Redesigning a minibinder for a Bacillota AAA domain-containing protein

The target was an AAA domain-containing protein from Bacillota.

Target sequence: MAATVLSFANFKGGVGKTSTTALVGYNLSNLGYKVLIIDFDAQANLTSLLLKTKSAVDDIITIDKSLMGAINDQIPLTDITIEIKKNLTLIPNAVDFSMYPRYLERNYDNEIDRVSFFKKLLEPLKSEYDFIFIDVPPTLSLLNDTAFYACDQIVVVLQTQERSLAGAEVFITYLQDTLINDFHSLVDILGILPVLSKKGARVDEEILKAAIEEFGEENIFENKISIMERIKRMDMEGITDNPKDVHDRRVHEAFTNVAKEIISRLEKVGE

Starting binder sequence: SKNRELKNKVIEFLKEYYGTEDVEVLVAYVIKQLKIIRVHLKVGENLYVVTLTNIDTGEIEIISEETL

Predicted structure:
């Protein structure tokens, strides 16, 4: 069985997408699924979050070779993985990944060879995992094209605080026009995951109603993420999972429910 | 250990850079091939992310600093 390759995507930067990727992956791993998370951002925020989760602050974690270094030296991605916890593995990133688009342009003469590069590089890993998540920076670029081309499914993150569907609409248009129409990708949208504002219950209701009308209720996740102070703390200090801490339990319950809904929606896609 | 020596060296550099003893490292990781270390730290109540270079030569230098 090959891994399902999945990304949580929006065009608003920041903690919501990266935190969602980490926490869904973390809770899938607690459910017994083998999860690989790939940090695809030179800023490496996901790398830092998961390395904080792996280690006490007592030790420096050592990474021998960066993702860009492995690409340059043609080293298999299996050689640069880091185990975070049981069933949760990371491919970290670093600042030199800003050179990745230049590497593609220099080494491949045509667009489809560039865009398909990462999908081909990832292929050997798909037999080792149940899920592969790619955390992609919130831009429209060749870098993003290669990451999304490697995906089987996308979960579109809709932050109701934006008071607009425009970010989701732009992303869906990009996916259809560029990846599907131009590059003939089989990538699809698994659904839209709302991230709710703490202070705008009326705003949340209005945006959700608009999303249902535009995208269809069946495409909106039943489970929704509410912004919680503990999520912000976990993003800054690492994921904590203390069963005696009510705030940890609430976070993990929420993201376990999202993880289960992802599995349920994948089963409907057609097994 | 070499990682403990490096950690102490990094902490002392950051104390001097920020001008305080109130420095707490939340996570630090080295990328050997790039000869850099990325550090998330608290200075008092403030949170910073720094990337340091020249970690193998003794002339540590900050190449990026961000506030969280």

Every structure and every effect on binding here was a computer prediction, not a measurement.

We began with the binder changes V30W, I31L, I37M and E66N, which the model suggested did not affect recognition of the target. W30 lost its packing against target I60 but kept the backbone hydrogen bonds to I61 and I63, which may have mattered more. L31 still touched target I63 and A94, though not S66. We kept the starting design as the parent sequence.

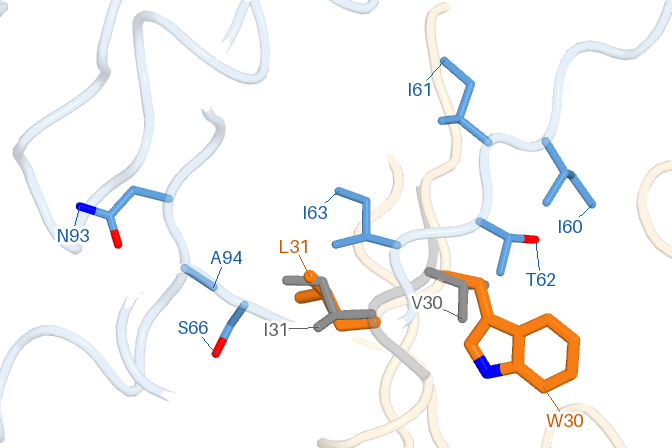
V30W and I31L near target I60 to I63, S66 and A94, with old side chains gray, new ones orange and target residues blue. Dashes in these pictures mark polar contacts in a single prediction; some don't hold up in repeat predictions, and the text doesn't count them.

Next came N3M with H40L, which in silico looked like a downgrade. In the binder's helix, N3 had hydrogen bonded to the backbone of target I60, while H40, on the second strand, had bonded to target S48 and K52. Neither hydrocarbon-rich replacement reproduced those bonds, and their loss probably hurt.

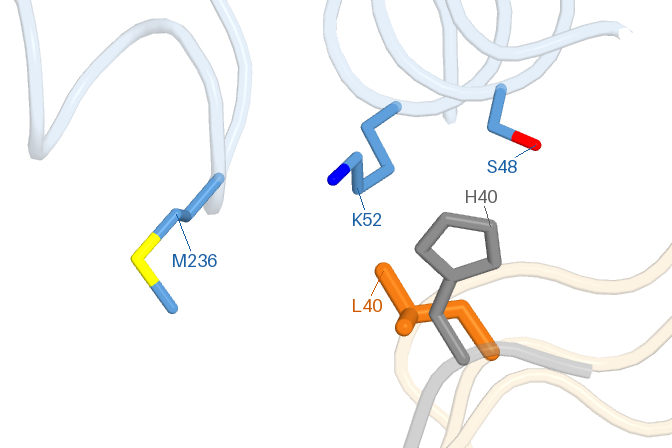
H40L beside target S48, K52 and M236.

The mutant carrying N3D, I31V, I37Q and R38I, modelled with the target, was seemingly a weaker binder. The smaller V31 reached only target I63, and D3 and Q37 merely grazed target I60. I38 could not replace arginine's hydrogen bond to the backbone of target Q43.

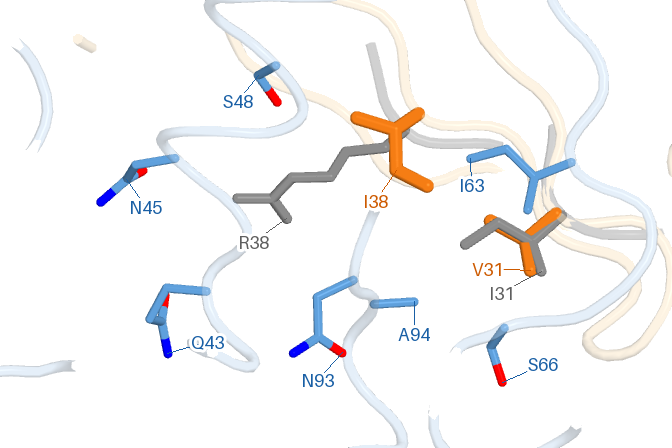
I31V and R38I near target Q43, I63, S66 and A94.

After N3M, L6F, L34S and I36S, predicted affinity fell sharply. Binder N3 and L6 had met target I60, and L34 had rested against target D96. The model could not place this mutant reliably, so there were no new contacts to interpret.

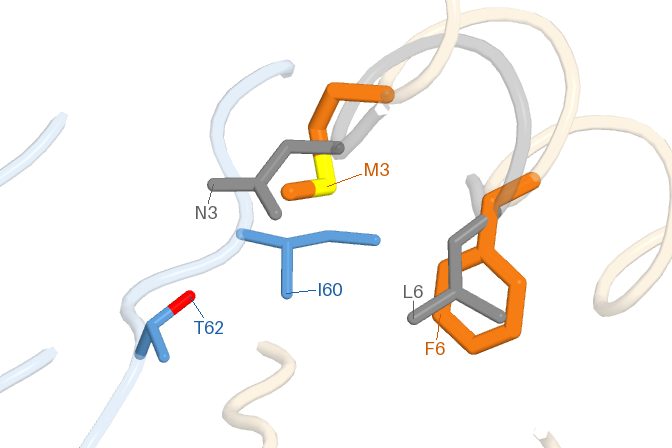
N3M and L6F beside target I60 and T62.

Relative to the parent sequence, L34H with R38S made a much poorer predicted binder. In the loop after the first strand, H34 actually gained a hydrogen bond to target D96. But the short S38 lost touch with the target, and binder Y29 lost its bond to target S48, which together may have outweighed the gain.

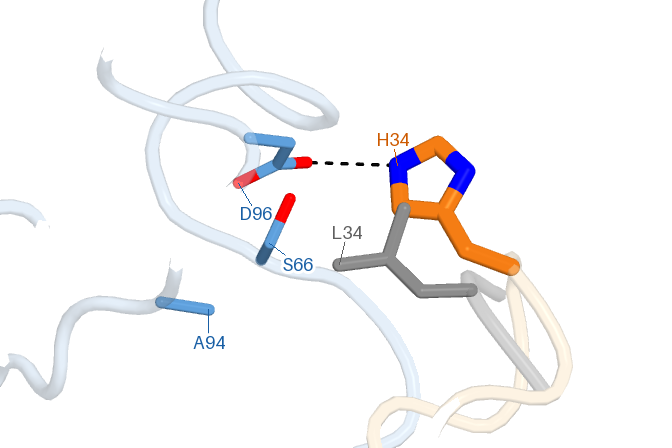
L34H near target S66, A94 and D96.

For K7V with L34K, the model suggested severely hindered recognition. Binder K7 had hydrogen bonded to the backbone of target V57 and D58. Lysine at 34 might seem a natural partner for target D96, but no dependable complex emerged, leaving the cause unresolved.

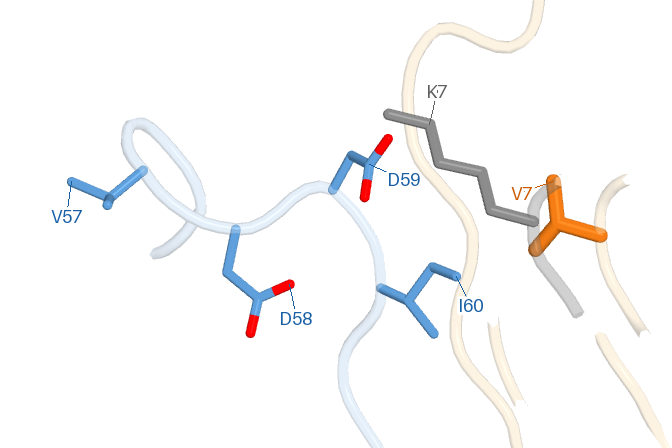
K7V beside target V57 to I60.

R38Q with E66I looked like a computed step down. Q38 bonded to the backbone of target V95 instead of Q43, while binder position 66 stayed marginal. Binder Y29 traded target S48 for the backbone of N93, apparently an unfavorable exchange.

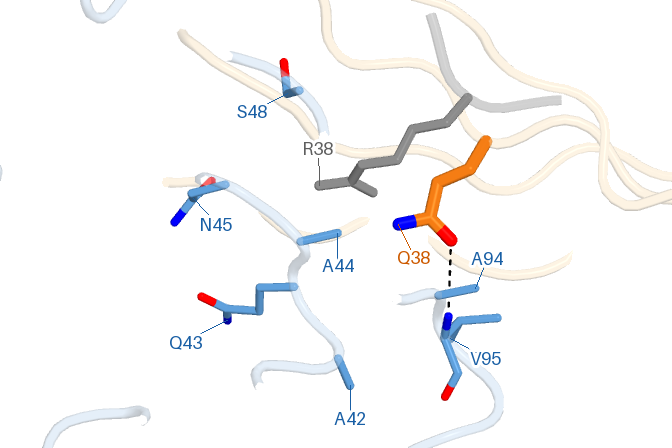
R38Q near target Q43, S48 and V95.

With Y29F and L34I, the modelled binder again seemed weaker. On the first strand, F29 kept tyrosine's packing against target T47, S48, L51, I61 and I63, but lacked the hydroxyl that bonded to S48. I34 still touched target D96. The missing hydroxyl was a plausible cause, though it was not tested alone.

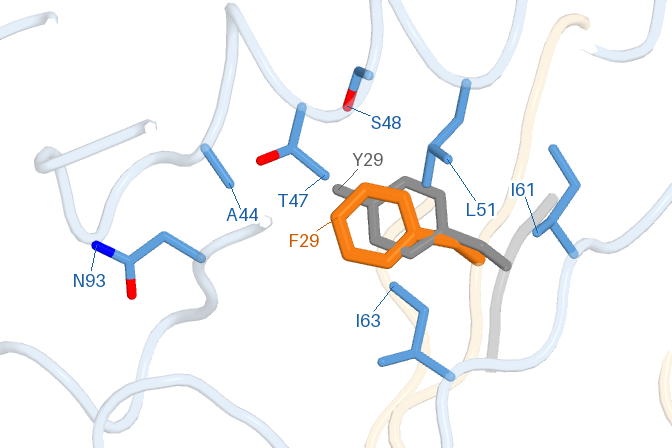
Y29F among target T47, S48, L51, I61 and I63.

Following Q33D and I37F, predicted affinity was maintained. In the loop, D33 preserved glutamine's hydrogen bonds to target D64 and S66, and F37 still lay against target I60. Those substitutes seemed adequate even though the helix lost some contacts. The parent sequence stayed in place.

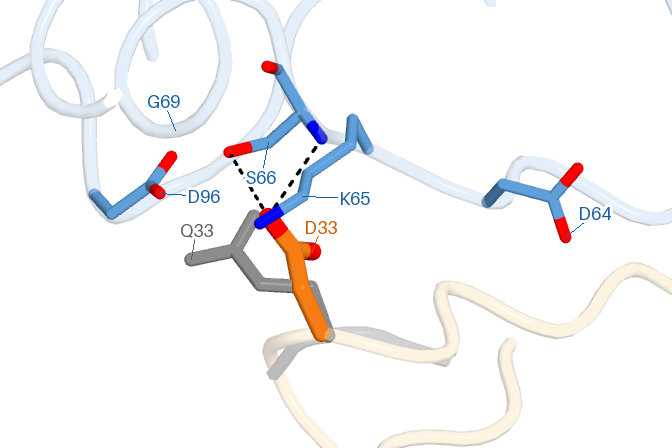
Q33D beside target D64, K65 and S66.

L6P, A28L, Q33S and L34V together made a far poorer binder in the model. Proline disrupts helices, and both P6 and nearby binder N3 lost their hold on target I60. S33 kept the backbone bonds but missed the side chain of target S66. New packing between L28 and target I60 did not appear to compensate.

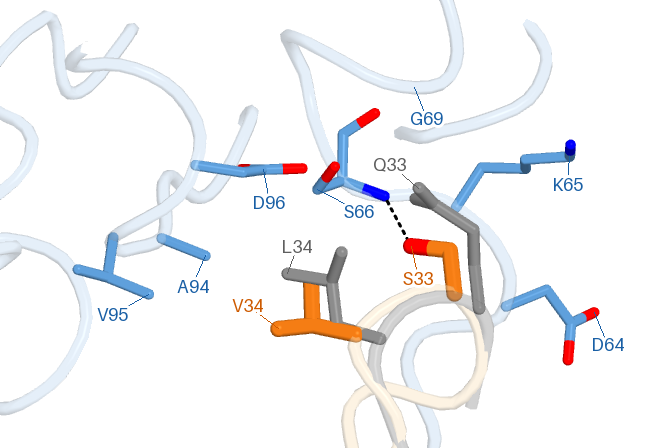
Q33S and L34V near target D64 to S66 and D96.

For L26K with Y29D, the model suggested reduced recognition. Binder L26 had only brushed the target, and K26 made no lasting contact. D29 still reached target L51, I61 and I63 but lost T47 and S48. A small, charged side chain probably suited this largely hydrophobic patch poorly.

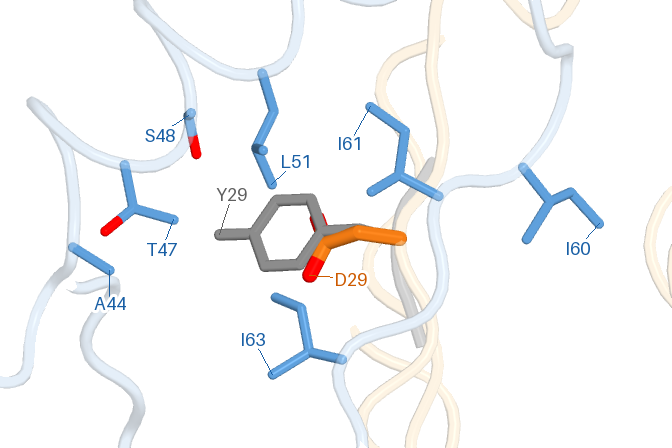
Y29D among target T47, S48, L51, I61 and I63.

I31S with I36W looked like a major downgrade in silico. Binder I31 had nestled against target I63, S66 and A94, while I36 had skimmed V95. Losing hydrophobic bulk at 31 or crowding at 36 could explain it, but the predicted arrangement was too uncertain to say.

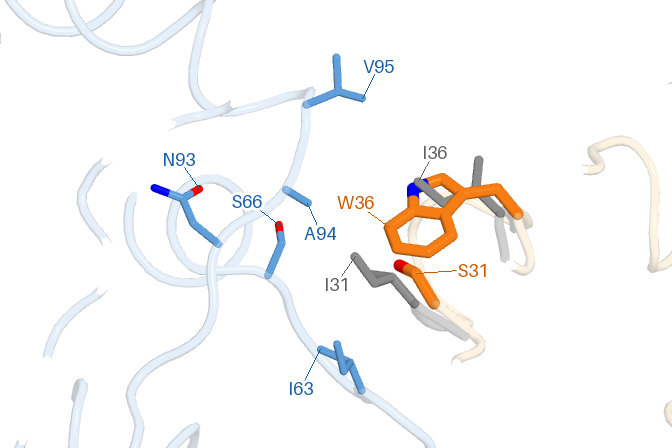
I31S and I36W near target I63, S66, A94 and V95.

The K7P and R38Y mutant was seemingly a much weaker binder when modelled. P7 gave up lysine's contacts with target V57, D58 and I60, and binder N3 lost its hydrogen bond, consistent with a disturbed helix. Y38 switched from the backbone of target Q43 to that of V95.

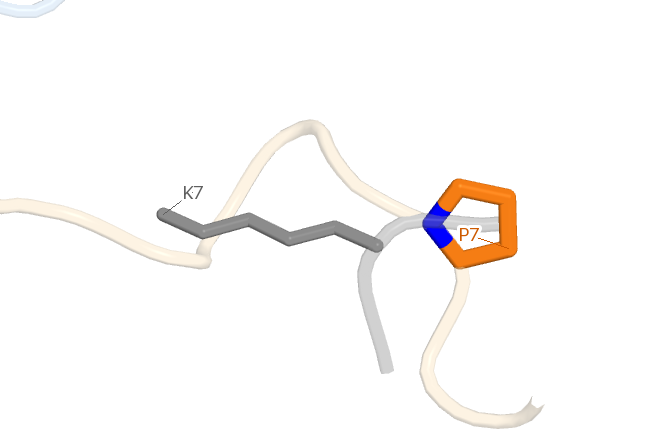
K7P, with the old binder laid onto the new pose and no target residues drawn.

With Q33N and I37L, predicted affinity increased. The shorter N33 kept the hydrogen bonds to target D64 and S66, while L37 only grazed target I60. Binder I31 lost target A94, and R38 lost its bond to Q43, so the contacts did not explain the gain. This mutant became the parent sequence.

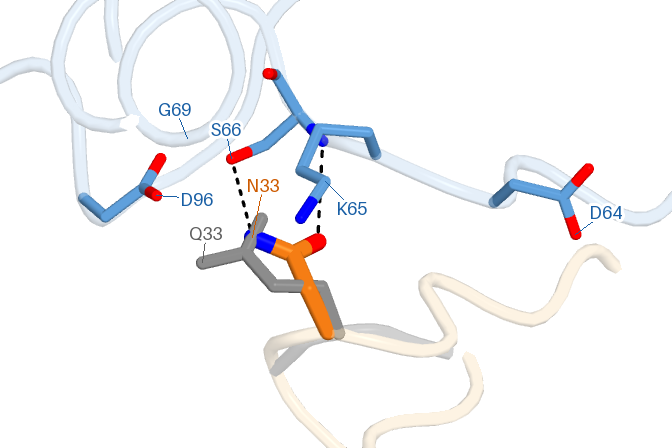
Q33N beside target D64, K65 and S66.

Against that new parent sequence, K7R with K32R gave an equivalent predicted binder. K7 by now only leaned on target I60, and R7 added D59. In the loop, R32 kept lysine's salt bridge to target D64, as one would expect with the charge conserved. Neither change was carried forward.

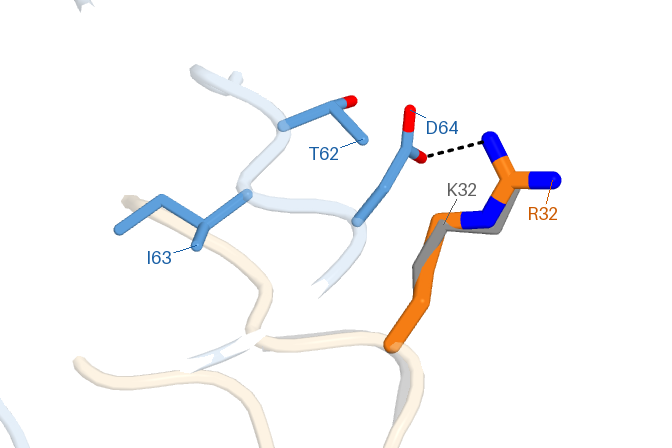
K32R beside target T62, I63 and D64.

For V30L, K32Q, N33R and L34M, the model suggested greatly impaired recognition. L30 lost its packing on target I60 and T62, and neutral Q32 lost the salt bridge to D64. R33 paired with target D73, but abandoned the bonds to D64 and S66 and brought positive charge close to K65. M34 added target V95, apparently too little to offset all this.

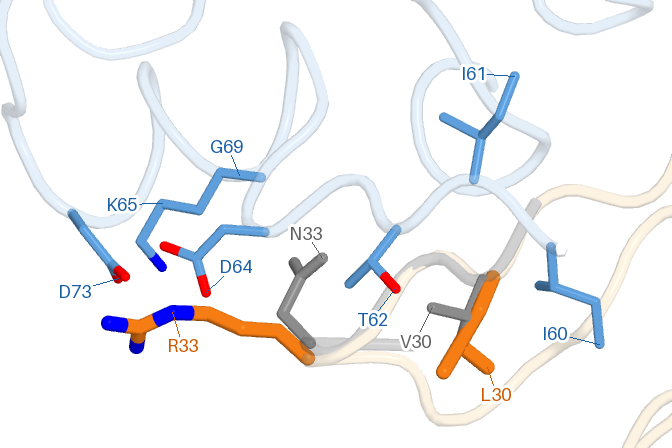
N33R and V30L near target I60, T62, D64, K65 and D73.

K7L, N46D, L47Y and T67K together looked like a computed upgrade. L7 lay against target D59 and I60, while D46 and K67 made no persistent contact. On the third strand, Y47 kept leucine's contact with target M236 and added packing and a hydrogen bond to E237. Binder L68 also reached M236, although H40 lost its bond to target K52. The broader contact around M236 may have helped, but no change was isolated. We kept all four.

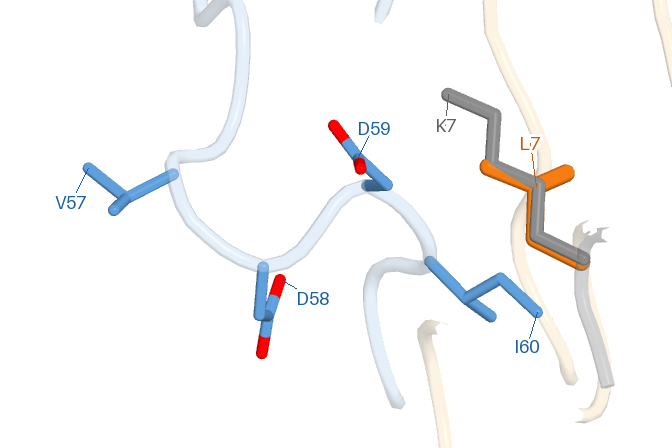
K7L beside target V57 to I60.

That mutant was the best overall, predicted with a confident interface to bind far better than the start. It carried K7L, Q33N, I37L, N46D, L47Y and T67K.

Final binder sequence: SKNRELLNKVIEFLKEYYGTEDVEVLVAYVIKNLKILRVHLKVGEDYYVVTLTNIDTGEIEIISEEKL

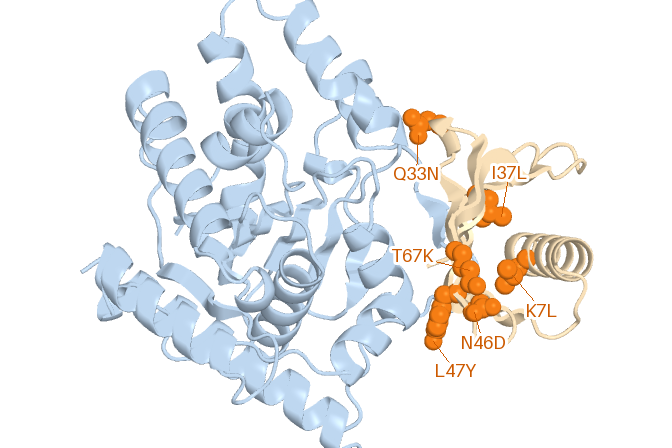
The final complex, with the target pale blue, the binder pale orange and the changed side chains as orange spheres.

So what did this target want? Because changes always came in groups, preferences at single positions were inferences. The predictions favored a binder strand, residues 28 to 32, paired through its backbone with target I61 to I63. They favored tyrosine at 29, with its ring in the hydrophobic patch and its hydroxyl on target S48, and isoleucine or leucine at 31. In the loop, they favored a positive residue at 32 near target D64, a compact hydrogen-bonding residue such as asparagine at 33, and leucine at 34.

Around that core, the predictions favored N3 bonding to target I60, with hydrophobic side chains at binder positions 6, 7, 30 and 37 gathered about it. They also favored histidine at 40 for target S48 and tyrosine at 47 for M236 and E237. Every mutant replacing binder R38 fared worse, although its bond to target Q43 seemed dispensable. The things to avoid, by these predictions, were proline in the helix, small polar residues at 29 or 31, arginine at 33 beside target K65, and changes that cost Y29 its bond to target S48.